# Substitutions in a nanobody designed against a Rhodococcus MerR family regulator

Target, a MerR family transcriptional regulator from Rhodococcus (possibly one domain): MRVHHRVHPSAVCRIGQALRFYEQHGLINPARTSGGTRRYSDDDLLRLRRIAELIADGVNLTGIARVLDLEHLNMELASDNARLVEANSRLESDNARLRTD

Starting nanobody: QVQLQESGGGLVQAGGSLRLSCAASGSTSSIVLTDWDRQAPGKQRELVATILKSGQELYADSVKGRFTISRDNAKNTVYLQMNSLKPEDTAVYYCNAFVRDSRGDFDDYWGQGTQVTVSS

In silico complex, binder last:
Amino acid sequence: MRVHHRVHPSAVCRIGQALRFYEQHGLINPARTSGGTRRYSDDDLLRLRRIAELIADGVNLTGIARVLDLEHLNMELASDNARLVEANSRLESDNARLRTD
Amino acid sequence: QVQLQESGGGLVQAGGSLRLSCAASGSTSSIVLTDWDRQAPGKQRELVATILKSGQELYADSVKGRFTISRDNAKNTVYLQMNSLKPEDTAVYYCNAFVRDSRGDFDDYWGQGTQVTVSS
Repeated sequence: MRVHHRVHPSAVCRIGQALRFYEQHGLINPARTSGGTRRYSDDDLLRLRRIAELIADGVNLTGIARVLDLEHLNMELASDNARLVEANSRLESDNARLRTD
Repeated sequence: QVQLQESGGGLVQAGGSLRLSCAASGSTSSIVLTDWDRQAPGKQRELVATILKSGQELYADSVKGRFTISRDNAKNTVYLQMNSLKPEDTAVYYCNAFVRDSRGDFDDYWGQGTQVTVSS
């Protein structure tokens, strides 16, 4: 991409050739209709959007796969942390109630 | 092909609100999602909010609870309502449309950006 970003209102990121490559490497796995047409879920679209961003930043295929894996792990850890915080809050509330009884 | 025009930026004091608009023209039925991104001076462009064609909304952690993305299909316009603004929200805000073209490939289109400045 040539650097005209300050005035480049419609910079286009082509990922078409990479789509087949990413499917082959398991980075996306779109469903098929009964007619054989690829159908992309919301999660597939968000993944493709993220891939397009990384391509625009100059990240190669191996790097894209690693970033997506790390982001997925980070989401899982954040979810686990949120569940543990809620569980601790319940236990703290239960303990306070027992102390006042 | 899709053209995007942002508007609604400006100068606002901390705690204030602004509403950004992203008007789309061209092959707008091909848009599968629209993002708001921002870029502060000397920083990397970062994703702020996303709205998918399905209506699903996603937000960066730094703006959750303060910003709301929405869409008016009749006007082909996506909005970003920004409340409780902070100086760290100062940036150029860009909209981006992710498009599936007639060949089944994906492309994205960017607007020119609108400046948001939040003074303390």

The site combined the target's strand segment V12–R14 with a helical surface of hydrophobic residues (I15, L19, L45, L46, L48) and charged ones (D42, R49, E53). Numbering is sequential along each chain rather than by an antibody scheme, and substitutions always refer to the binder. Every statement about binding rests on a predicted score, and the structures too were computed, not measured.

## Step 1: D35Q and L58E

The pair scored below the starting design. In CDR1, D35 had formed a salt bridge with target R49, despite lying near the like charge of target E53, while L58 in CDR2 had rested against target L46. No reliable pose emerged. Neutralizing the bridge or placing a charge beside a leucine could each have been responsible.

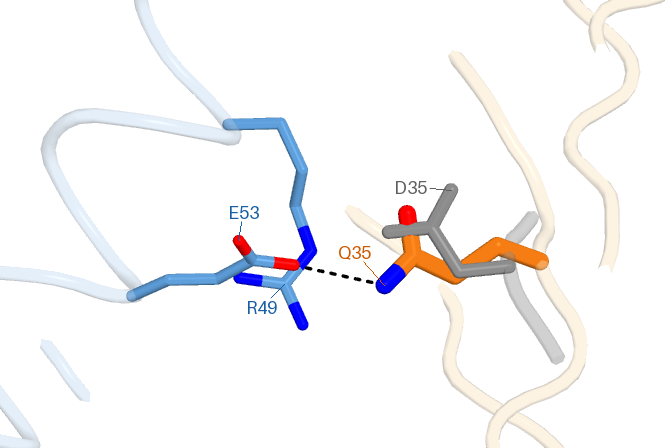
D35Q is shown with target R49 and E53, with the old side chain gray, the new one orange and target residues blue. In every panel, a dashed line is a polar contact in that particular model; the discussion ignores those that don't recur across predictions.

## Step 2: V32W and L52V

The predicted effect was strongly negative. V32 in CDR1 had contacted target L45, and L52 in CDR2 had lain against target D42 and L46. The variant could not be placed with confidence; tryptophan may have crowded the helix, or valine may have fallen short of it.

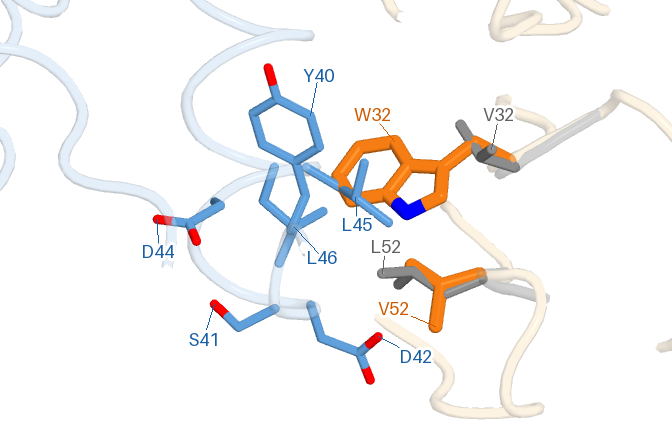
V32W and L52V are laid onto the earlier pose near target D42, L45 and L46.

## Step 3: D105Y

This CDR3 substitution scored far below the starting design. D105 had sat against target G16, and with tyrosine there was no dependable pose. A bulky ring may fit poorly so close to the target's backbone.

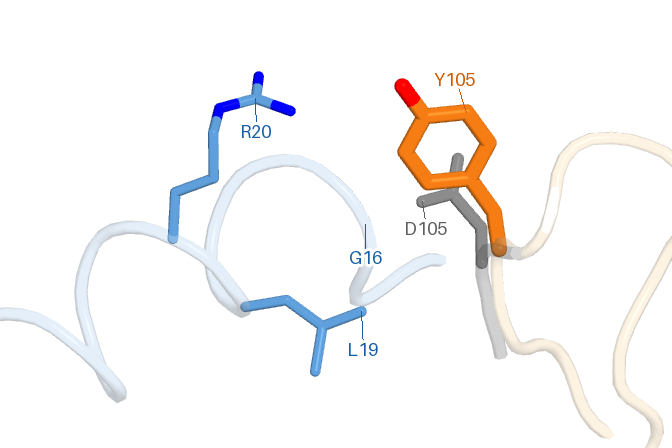
D105Y is laid onto the earlier pose beside target G16, L19 and R20.

## Step 4: T50I

The predicted effect was positive, and the variant became the running best. In CDR2, T50 had only grazed target L46, whereas isoleucine packed against it. Exchanging a hydroxyl for more hydrocarbon probably suited this leucine. Binder F98 also reached target A52, and D35 no longer lay close to target E53, although D105 left target G16 and D108 lost a hydrogen bond to the backbone of target C13.

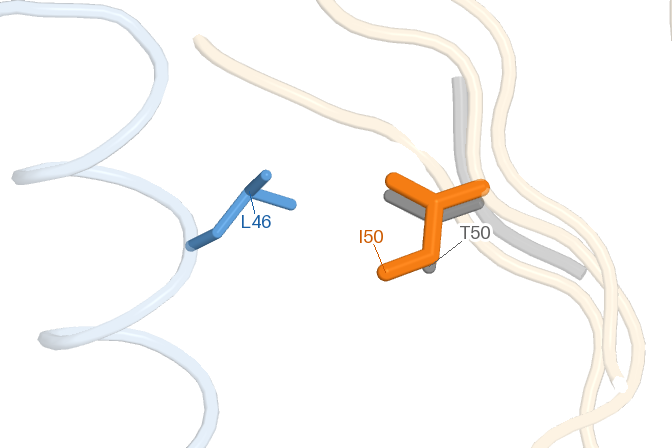
T50I is shown with target L46.

## Step 5: F98I and F106G

Together these fell far below the running best. Within CDR3, F98 had covered target L48, R49 and A52, and F106 had nestled among target I15, L19, Y40, L45 and L48. No credible pose remained. Glycine would leave that hydrophobic pocket empty, a likely cost, though the two substitutions were not separated.

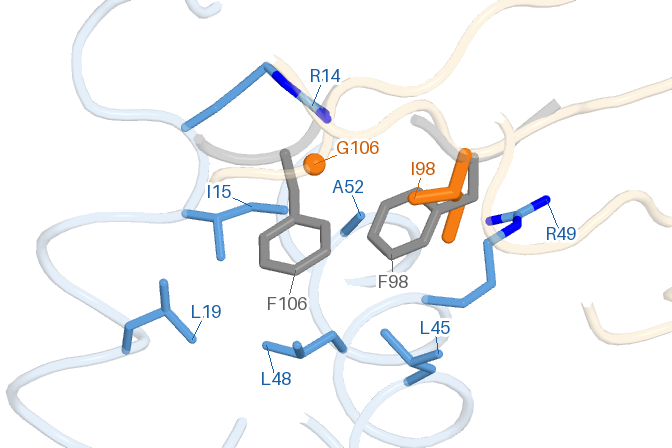
F98I and F106G are laid onto the earlier pose among target I15, L19, L45, L48, R49 and A52.

## Step 6: I50T and D107E

The predicted effect was again strongly negative, and the pose was uncertain. Restoring threonine undid the substitution that had brought packing against target L46. Because the starting design had tolerated T50, the CDR3 glutamate probably contributed too, but the contacts did not explain how: D107 had no persistent partner in the running best.

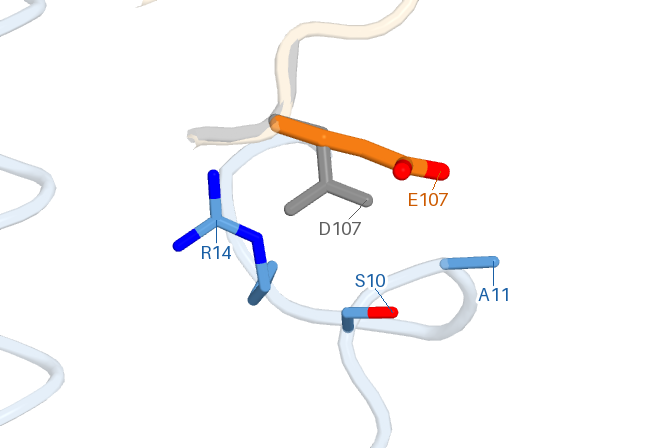
D107E is laid onto the earlier pose near target S10, A11 and R14.

## Step 7: D105V and D108S

This CDR3 pair scored below the running best. D105 had lacked a lasting contact and D108 had only brushed target R49; neither replacement found a partner. The pose shifted, costing binder L52 its packing on target L45, and binder N96 and R100 their hydrogen bonds to target R49 and the R38 backbone. The aspartates may have helped indirectly to position the loop.

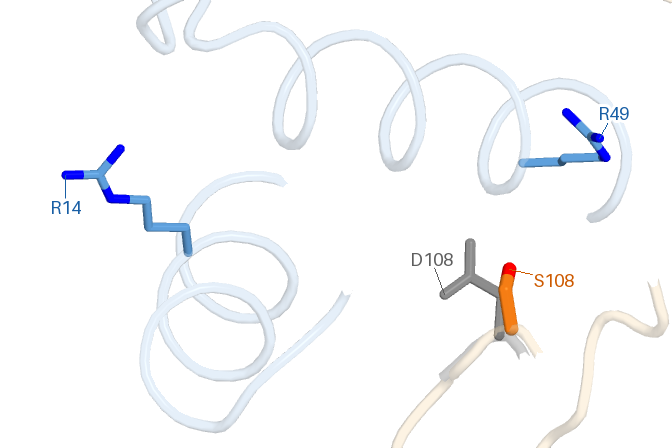
D108S is shown with target R14 and R49.

## Step 8: F106Q

On its own, this substitution had a large negative predicted effect and left no trustworthy pose. A flexible polar amide was presumably a poor replacement for the ring enclosed by target I15, L19, Y40, L45 and L48.

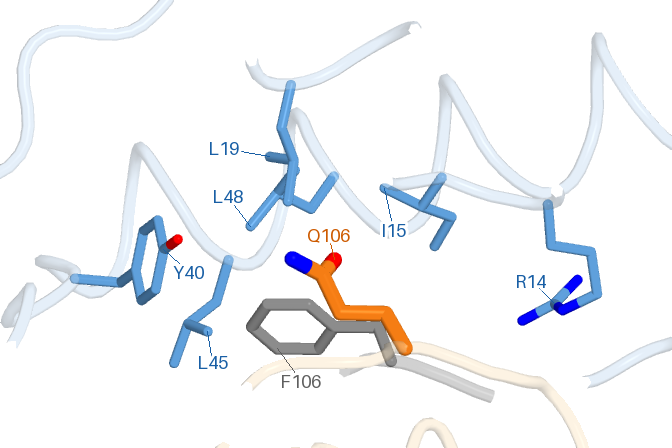
F106Q is laid onto the earlier pose among target I15, L19, Y40, L45 and L48.

## Step 9: I50W and F106E

The variant scored far below the running best and could not be reliably positioned. Glutamate would put a charge into the hydrophobic pocket of binder F106, while tryptophan would add bulk where I50 met target L46. Given step 8, losing the phenylalanine might alone have sufficed.

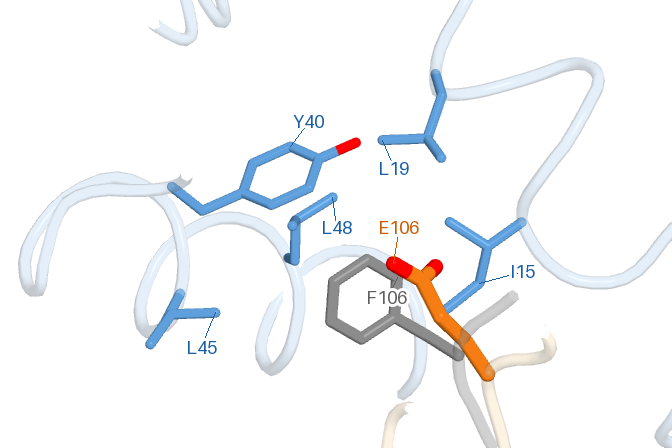
F106E is laid onto the earlier pose with target I15, L19, Y40, L45 and L48.

## Step 10: N96G

The predicted effect was negative. N96 in CDR3 had hydrogen-bonded to target R49, whereas glycine made no stable contact. The pose moved, and binder R100 lost its bond to the backbone of target R38. Both the missing amide and a more flexible loop base could have contributed.

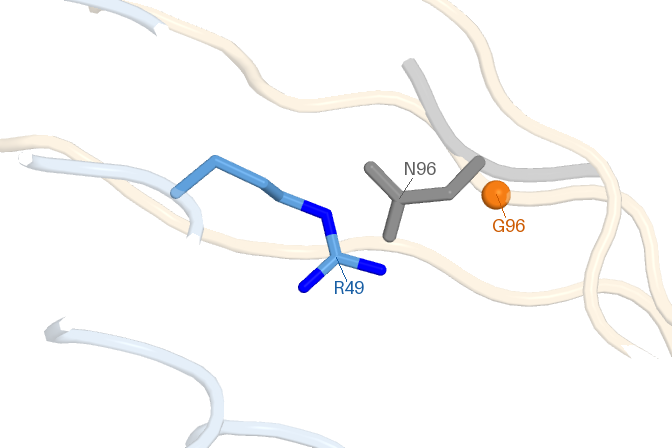
N96G is shown with target R49.

## Step 11: D107Y and D108Y

The double substitution scored above the running best and replaced it. Where the aspartates had made almost no contact, Y107 packed against target V12 and R14 and hydrogen-bonded to R14. Y108 lay across target R49, A52 and E53, hydrogen-bonded to R49, and paired its backbone with target C13. Tyrosine plausibly suited these arginines because it offers a flat face as well as a hydroxyl, though neither substitution could be credited alone.

In the shifted pose, binder I50 reached target R49, D105 formed a salt bridge with target R14, and F106 gained a backbone hydrogen bond with target I15. Binder N96 released target R49, and F98 left target A52.

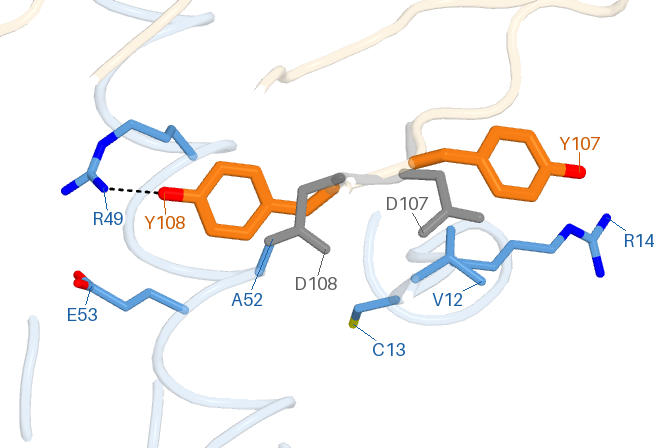
D107Y and D108Y are shown with target V12, C13, R14, R49, A52 and E53, with the old binder laid onto the new pose.

## Step 12: L33Q and Y108W

A strongly negative effect was predicted. The binder adopted a different pose: CDR1 position 33 traded packing on target L45 and R49 for a hydrogen bond to target Y22, and W108 met target I15 and A18 instead of the tyrosine's partners. Either the added polarity or the larger ring may have disfavored the earlier arrangement.

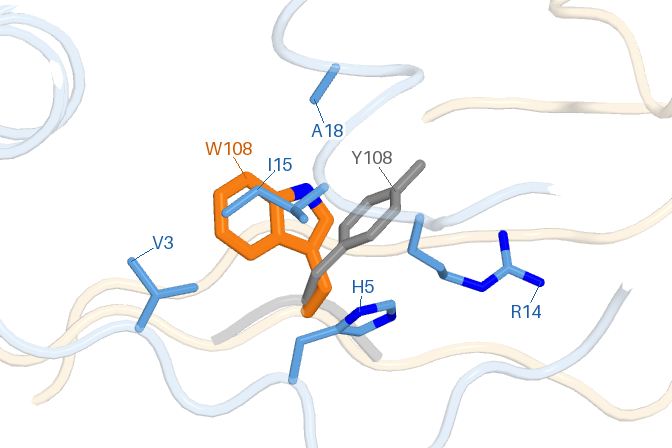
Y108W is shown with target R14, I15 and A18, with the old binder laid onto the new pose.

## Step 13: Q56L and Y108D

This pair scored far below the running best, without a convincing pose. Q56 in CDR2 had made only marginal contact with target D42, so the likelier cause was removing the Y108 ring from target R49, A52 and E53.

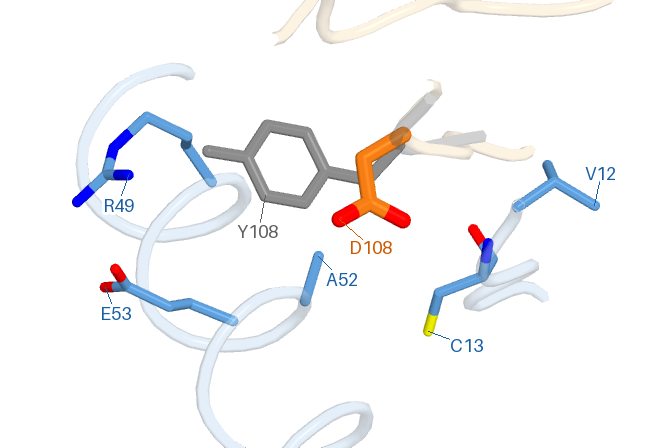
Y108D is laid onto the earlier pose near target C13, R49, A52 and E53.

## Step 14: F106Y and Y108S

The predicted effect was negative. Y106 kept the pocket packing but lacked the backbone bond to target I15. S108 merely skimmed target A11, V12 and C13, giving up the tyrosine's packing and hydrogen bonds. Binder I50 lost target R49, which was instead met by framework D37, through a salt bridge, and by W110. These gains apparently did not compensate.

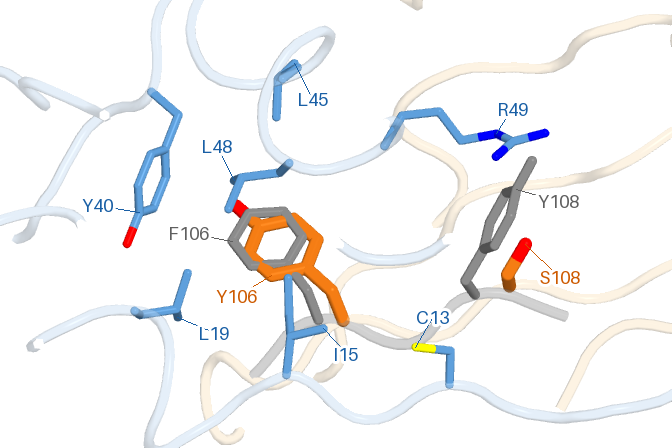
F106Y and Y108S are shown with target C13, I15, L19, Y40, L45, L48 and R49.

## Step 15: D105E

The predicted effect was neutral, and the running best was kept. Glutamate preserved the salt bridge with target R14, although binder Y107 lost its hydrogen bond to that arginine. Either acid seemed acceptable here.

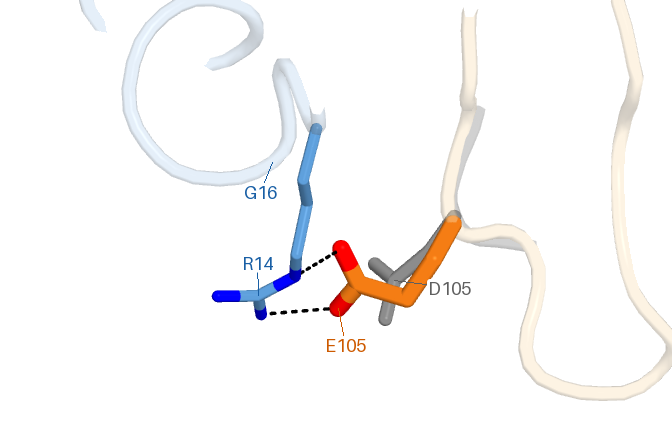
D105E is shown with target R14 and G16.

## Step 16: F98L and Y109L

These CDR3 substitutions scored above the running best and were retained. L98 contacted target L45, whereas phenylalanine had met target I15, L48 and R49; L109 kept the contact with target V12. Binder L33, L47 and W110 gained packing on target L46, R49 and H8, respectively, and binder R45 no longer lay near the like charge of target R6. The polar bonds from D105 and Y107 to target R14 disappeared. Smaller side chains may have allowed a closer fit, but their separate contributions were unresolved.

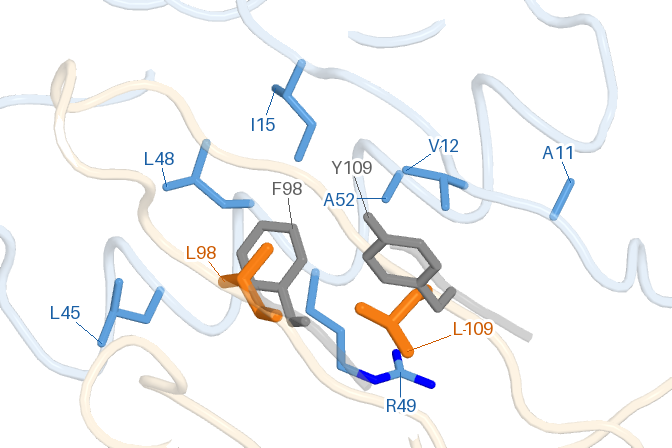
F98L and Y109L are shown with target V12, I15, L45, L48 and R49.

## The final design

The overall best carried T50I, F98L, D107Y, D108Y and Y109L. It scored far above the starting design, and its predicted interface was moderately confident.

Final sequence: QVQLQESGGGLVQAGGSLRLSCAASGSTSSIVLTDWDRQAPGKQRELVAIILKSGQELYADSVKGRFTISRDNAKNTVYLQMNSLKPEDTAVYYCNALVRDSRGDFYYLWGQGTQVTVSS

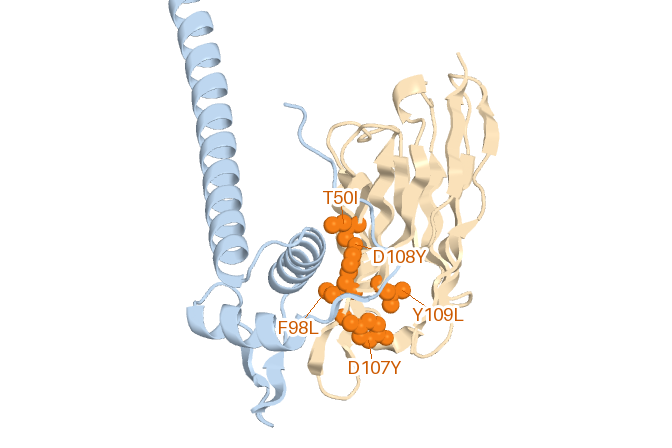
The final complex shows the target in pale blue and the binder in pale orange, with substituted side chains as orange spheres.

## What the predictions favor

The predictions favored phenylalanine at binder position 106, filling the pocket of target I15, L19, Y40, L45 and L48. They also favored tyrosines at 107 and 108, lying over target R14 and R49, with CDR3 backbone bonds to target C13 and I15. Isoleucine at 50 suited target L46, and leucines at 98 and 109 were favored as a pair.

Binder V32, L33, L52 and L58 completed the hydrophobic cover of target L45 and L46. D35 paired with target R49, S54 bonded to target D42, and W110 lay along target H8–C13. These are reasonable to preserve, although none was varied alone.

The predictions argued against glutamine at 106, tyrosine at 105 and glycine at 96. Variants with glycine or glutamate at 106, or with serine, aspartate or tryptophan at 108, also scored lower, though always alongside a second substitution.